# Side-chain swaps in a minibinder against cystathionine beta-lyase

How can a small protein cover a greasy surface while accommodating the charges and backbone groups scattered around it? This site on bacterial cystathionine beta-lyase posed that problem: leucines, valines and aromatic rings lay beside acidic and basic side chains. Burying nonpolar surface is generally favorable, but a polar group taken out of water usually needs a new partner.

Target sequence: MNVLSMHALIGAYSSDGRVWMEELKKVLESNINLVYSFFQNEVQGVSLRKPEGTYVVVPNFENWCKVHGRTFDELLRSGVEVGVLWRDGRQFHIPYGIRLALGLPTQKLEEVLHRLKQYVL

Starting binder sequence: SNLEDYIDFAREAALEFFYYFAKEKVLGGKIKSSKSFIRRVIKNLKEMMETPEMKKFFKKHPHIERMMEELLRDMEEEVQ

Co-folded model of the target and the binder:
């Protein structure tokens, strides 16, 4: 199944499938807003364009690393050490980018952001 | 390749999201779905997991395979 096969997996043309897809969209939109607001309002030096219709975001930490005197590898490790499952963006030619998944229950995403704020950022 | 790695990351994220969505909203009773519809989703998920592309993906990401297998068991129990 390719990246956009969620519609096929669910069978989005049925009434039950449309309800599932609509609820998925609501969760995703809520999580996008939560993450965007976090990096806009609670952290300095992280750039992020508000994503549209995606299951991941890739905030850029270049300025954050510069301001705090930390290397990108130190930052990446510190999130992993407190249980944040985020992924190195350099594999995709996004230096200082870290992939953060949006596809979590909102409560778990809130816990991720809390750990990032309290222990990492 | 960069494209293959991107596809893998997107698959991983999409399947993780589907797992948590199904566990919380469907199996947790937040949205109601007919048993026949859930059986169709089970069938679609099984068919997807048996494709050569997904078998290759699961060899690289066995944790995701275990999540999908767990979800299948829970969904099958729900429609019994």

The 80-residue binder met the target through its first two helices and the loop between them. Each candidate carried one swap and was compared with the reference, meaning the best design so far. All structures and effects on binding described here were computed rather than measured.

## K25F

Binder K25, in helix 1, lay against target E23 and formed a salt bridge with it. The first candidate put phenylalanine there, and the predicted call was greatly enhanced binding.

F25 gave up the salt bridge and rested on target V27. Elsewhere, binder F9 gained contact with target V58 and I94, while binder Y6 lost target F92. Covering a nonpolar patch was probably worth more than an ion pair competing with water. K25F was carried forward as the reference.

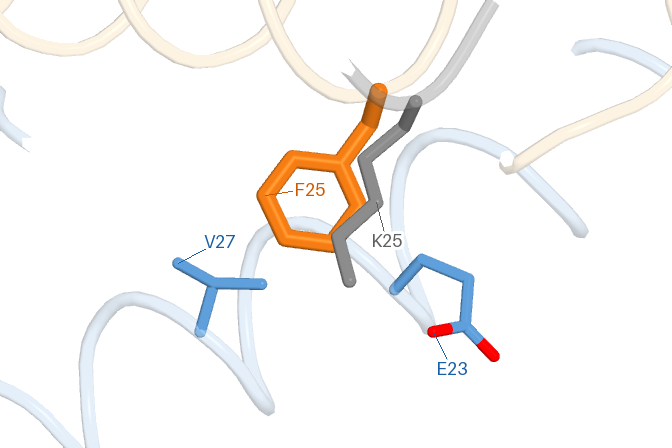
K25F beside target E23 and V27, with the old side chain in gray, the new one in orange and target residues in blue. Dashes in these pictures mark polar contacts in a single prediction; the discussion ignores those that don't recur across predictions.

## F18S

Binder F18, in helix 1, nestled among target M6, L9, I10 and W20. Consider its swap to serine, which was predicted to worsen binding sharply.

S18 touched and hydrogen-bonded to target H7 but kept none of the ring's partners. The new bond apparently could not pay for leaving that hydrophobic cluster uncovered, and F18 stayed.

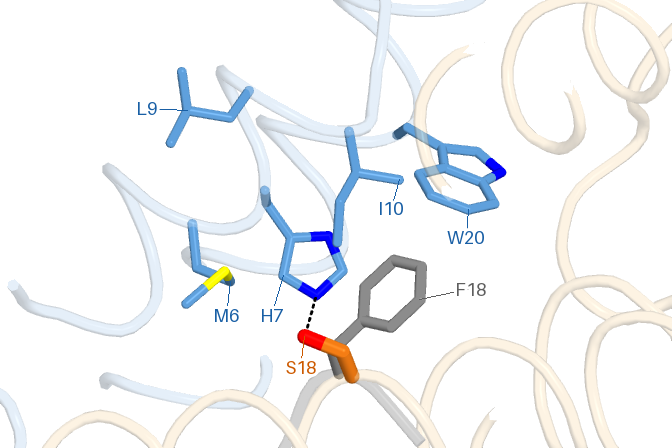
F18S with target M6, H7, L9, I10 and W20.

## F37H

In helix 2, binder F37 touched target I10, D16, G17 and W20. With F37H, predicted binding came out stronger than for the reference.

H37 still lay against target D16, G17 and W20, added G11, and hydrogen-bonded to the backbone of I10. Histidine likely suited this partly polar spot because it offers both a flat ring and nitrogens for hydrogen bonding. The reference now carried K25F and F37H.

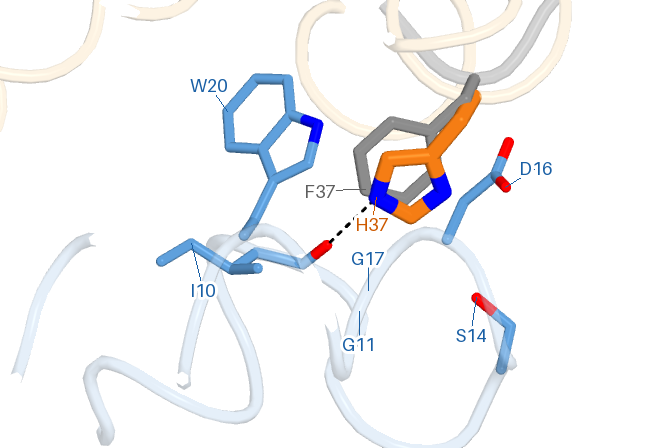
F37H with target I10, G11, S14, D16, G17 and W20.

## F18Y

This candidate added a hydroxyl to binder F18, the ring seated against target M6, L9, I10 and W20. F18Y weakened predicted binding.

Y18 kept target M6, L9 and I10 and hydrogen-bonded to the L9 backbone, but lost W20. Binder N44 also lost its own bond to that backbone. The hydroxyl seemed to trade one hydrogen bond for another while disturbing the ring's fit, and the swap was dropped.

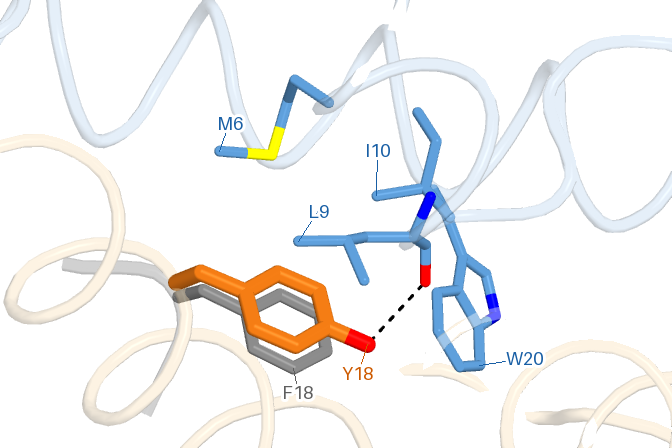
F18Y with target M6, L9, I10 and W20.

## E16D

Binder E16, in helix 1, formed a salt bridge with target R99. For the shorter aspartate, the predicted call was essentially no change in binding.

D16 only grazed target G103, but binder E12 picked up a salt bridge to target R99. The neighboring acid may have compensated for the loss. The reference kept E16.

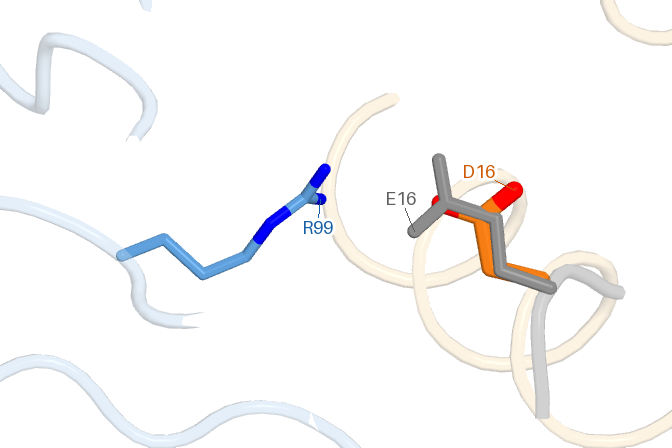
E16D with target R99.

## F9K

Binder F9, in helix 1, leaned on target V56, V58, F92 and R99. Consider lysine in its place, which made modelled binding much worse.

K9 found no lasting partner, and the salt bridges from binder E12 and E16 to target R87 and R99 disappeared. A flexible, positive side chain was probably a poor match for a nonpolar patch flanked by arginines. F9 was retained.

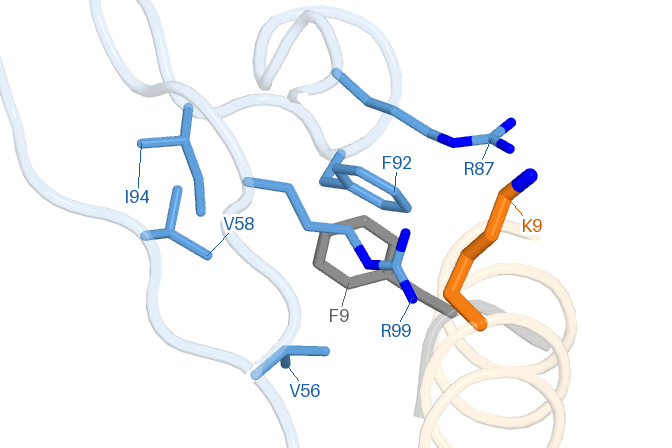
F9K with target V56, V58, R87, F92, I94 and R99.

## H63E

Binder H63, in helix 4, had no persistent contact with the target. With H63E, computed binding came out about equal to that of the reference.

E63 made no lasting contact either. Binder F9 and E12 gained polar interactions with target R99, without evident benefit. The position was presumably too far from the interface for its charge to matter, and the swap was not kept.

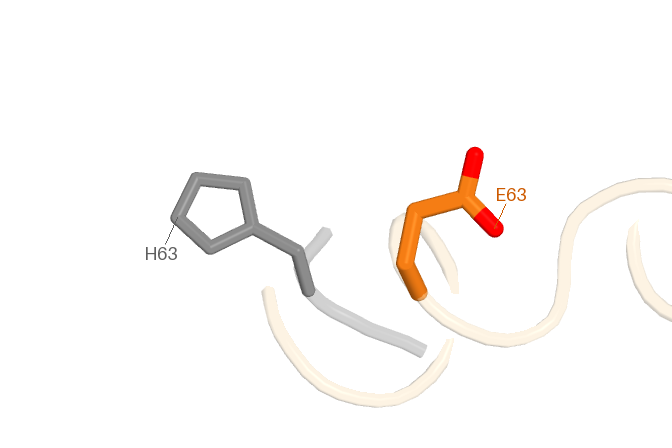
H63E, with no target residue near enough to be drawn.

## F17Y

Binder F17, in helix 1, was surrounded by target L24, V27, L28, Y55, L102 and G103. Swapping it for tyrosine greatly weakened predicted binding.

Y17 kept all those neighbors and added hydrogen bonds to the backbone of target L24 and L28, so the contacts alone did not explain the loss. One possibility is that burying a hydroxyl in this nonpolar pocket cost more than the bonds returned. F17 stayed.

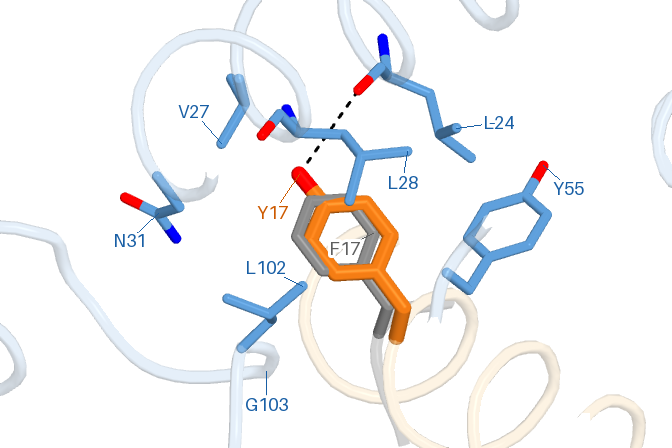
F17Y with target L24, V27, L28, N31, Y55, L102 and G103.

## S34G

Binder S34, in the loop after helix 1, hydrogen-bonded to target D16. When glycine was tried, the prediction was that binding would hardly change.

G34 bonded to target D16 through its backbone, which may have made the serine hydroxyl dispensable. The reference kept S34.

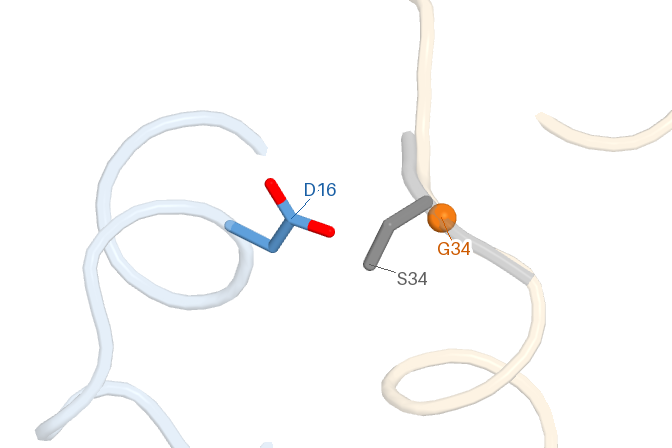
S34G with target D16.

## N2S

At the start of helix 1, binder N2 touched and hydrogen-bonded to target H93. Consider N2S, which left predicted binding much as it was.

The shorter S2 merely brushed target H93. The lost bond had probably contributed little, as is common at helix ends, where water can readily substitute. The swap was set aside.

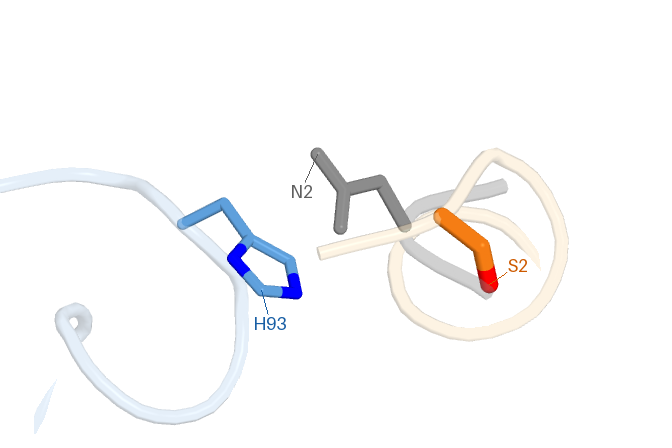
N2S with target H93.

## V41Y

Binder V41, in helix 2, sat against target I10 and W20. With V41Y, modelled binding came out far weaker than for the reference.

Y41 kept those partners and reached target L9, but binder H37 lost target G11, and binder A13 and Y20 lost target Y55 and P105, respectively. The bulky ring may have acted as a wedge that shifted the binder. V41 remained.

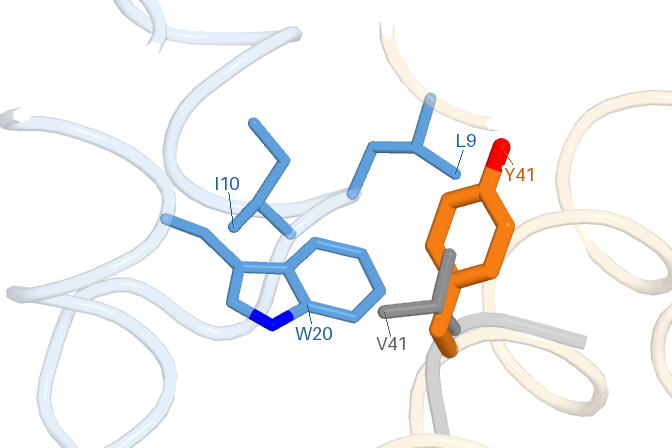
V41Y with target L9, I10 and W20.

## Y20W

Binder Y20, in helix 1, lay along the target loop at G103, L104 and P105. Swapping it for tryptophan had no appreciable effect on predicted binding.

The new ring held the same loop and also reached target V27. Either aromatic side chain seemed able to cover this surface, and the extra reach brought no clear gain. The reference kept tyrosine.

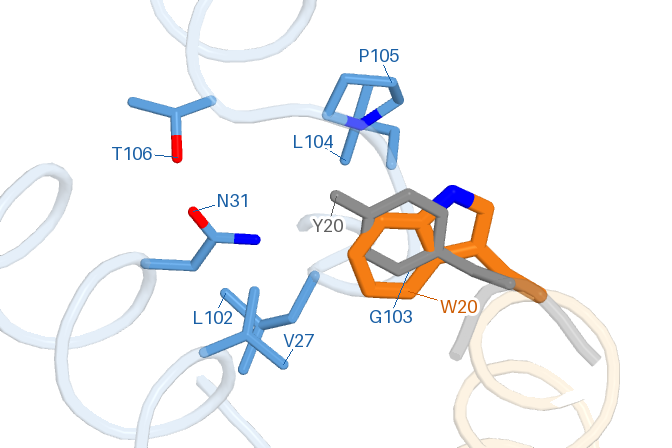
Binder Y20W with target V27, N31 and L102 through T106.

## H37N

Binder H37 hydrogen-bonded to the backbone of target I10 and touched G11, D16, G17 and W20. This candidate substituted asparagine, and the predicted call was reduced binding.

N37 retained only target D16. Together with the phenylalanine comparison, this suggested that neither a ring nor polarity alone matched a side chain offering both. H37 stayed.

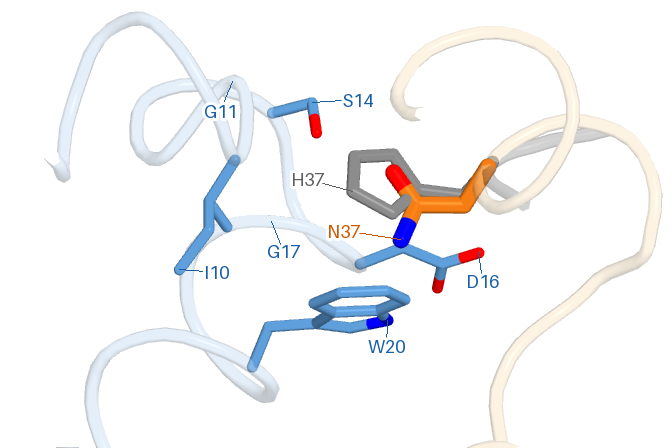
H37N with target I10, G11, S14, D16, G17 and W20.

## F18V

The ring of binder F18 spanned target M6, L9, I10 and W20. Consider valine here, which was expected to worsen binding greatly.

V18 reached only target M6, so hydrophobic character without sufficient size appeared inadequate. That reading also fit the large loss with serine and the milder one with tyrosine, which preserved the ring. F18 was kept.

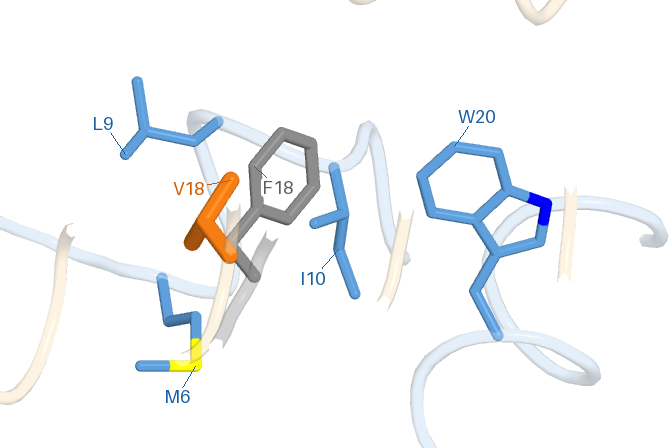
F18V with target M6, L9, I10 and W20.

## I31R

From the loop, binder I31 rested on target W20 and E23. With I31R, predicted binding came out far weaker than for the reference.

The candidate could not be placed reliably on the target, so the arginine's contacts were unknown. Losing a compact nonpolar cover for target W20 was a plausible but tentative explanation. I31 remained.

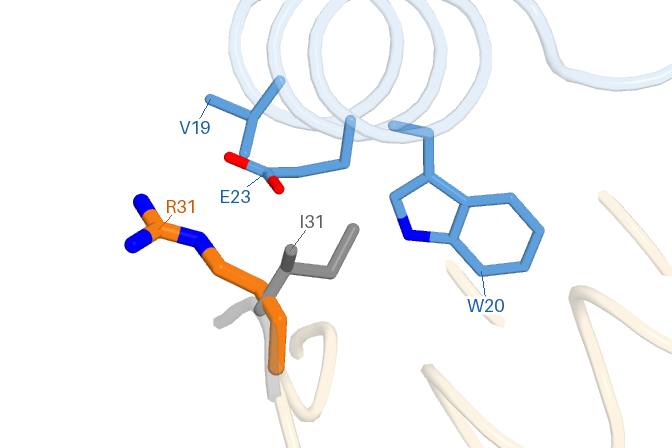
I31R with target V19, W20 and E23.

## F17H

This candidate put histidine in place of binder F17, which occupied the pocket lined by target L24, V27, L28, Y55, L102 and G103. The swap weakened computed binding.

H17 hydrogen-bonded to the backbone of target L24 but lost L102 and G103. Like tyrosine, it brought polarity into a pocket that seemed to prefer a plain hydrocarbon ring, although its smaller size may have been easier to accommodate. The reference kept F17.

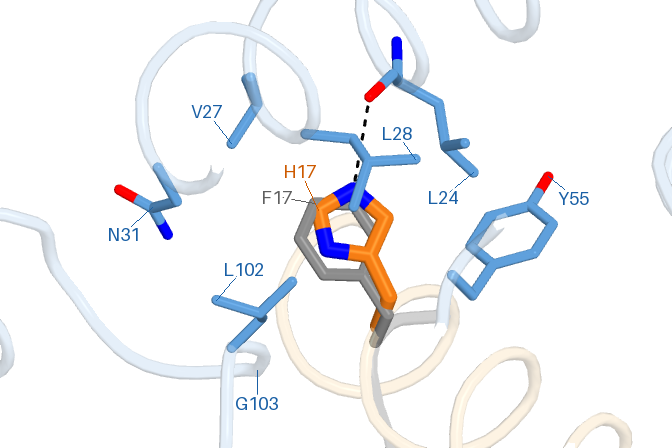
F17H with target L24, V27, L28, N31, Y55, L102 and G103.

## I31L

Binder I31, lying against target W20 and E23, was swapped for its isomer leucine. The predicted call was about the same binding.

L31 touched the same target residues. Set beside the arginine result, this suggested that nonpolar character mattered more here than the exact branching. The swap was not carried forward.

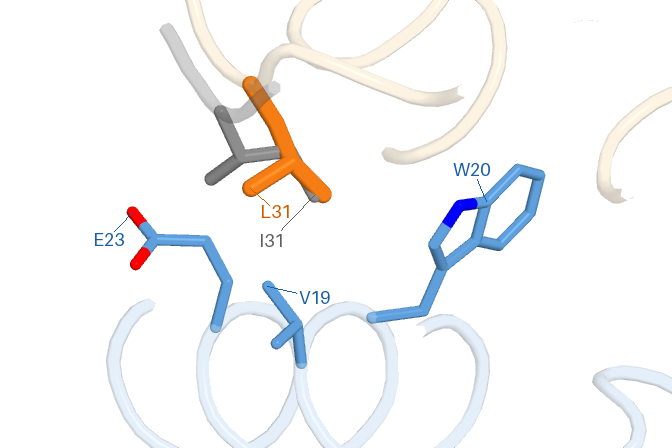
I31L with target V19, W20 and E23.

## V41I

Binder V41 touched target I10 and W20. Consider isoleucine, one carbon larger, which was predicted to make binding much worse.

I41 kept the same partners, and the mixed gains and losses elsewhere did not clearly explain so large a drop. As with tyrosine, however, binder H37 lost target G11, hinting that extra bulk displaced helix 2. V41 stayed.

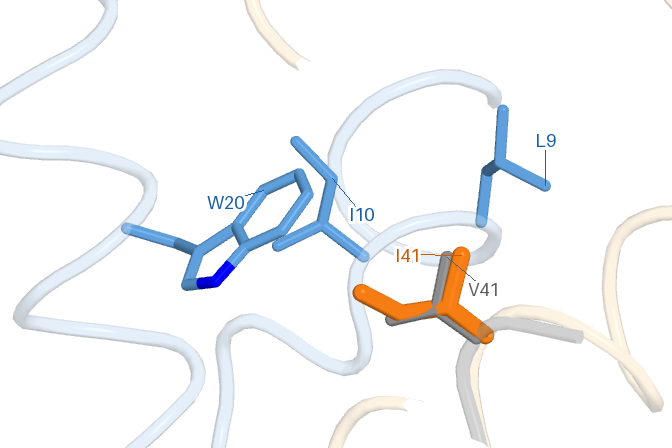
V41I with target L9, I10 and W20.

## A14P

Binder A14, in the middle of helix 1, touched target Y55. The swap to proline severely weakened predicted binding.

P14 still touched target Y55, so lost contacts did not account for the result. Proline lacks the backbone hydrogen that a helix uses for internal bonding, and it may have strained the segment carrying binder F17 and F18. A14 was retained.

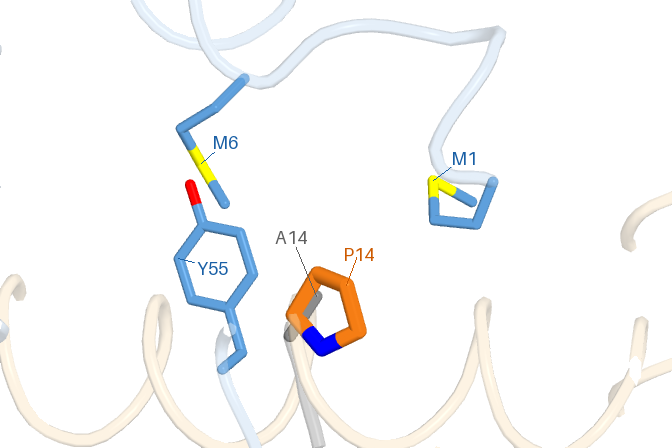
A14P with target M1, M6 and Y55.

## The resulting design

The best design overall carried K25F and F37H. It was predicted to bind far better than the starting design, and its interface was modelled with confidence.

Final binder sequence: SNLEDYIDFAREAALEFFYYFAKEFVLGGKIKSSKSHIRRVIKNLKEMMETPEMKKFFKKHPHIERMMEELLRDMEEEVQ

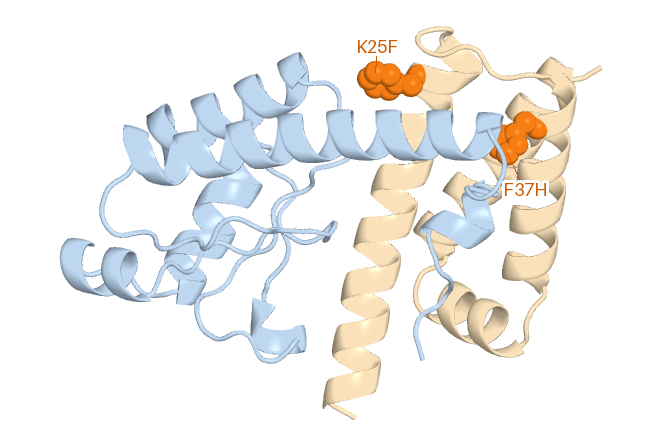
The final complex, with the target in pale blue, the binder in pale orange and the side chains changed by K25F and F37H as orange spheres.

## What this target wants from a binder

The predictions favored a row of phenylalanines along binder helix 1: F9 against target V56, V58 and F92, F17 in the pocket around target L24 and Y55, F18 in the cluster around target I10 and W20, and F25 on target V27. In helix 2 they favored histidine at position 37, combining ring contact with a hydrogen bond to the target backbone, and a compact valine at 41. Binder position 31 accepted isoleucine or leucine, and position 20 tyrosine or tryptophan, while the swaps tried at 2, 16, 34 and 63 made little difference.

The predictions disfavored positive side chains at binder positions 9 and 31, polar rings at 17 and 18, small residues at 18, asparagine at 37, added bulk at 41 and proline at 14. A new hydrogen bond accompanied a predicted gain in the partly polar surroundings of position 37, but in the nonpolar pockets the predictions favored a well-fitting phenylalanine.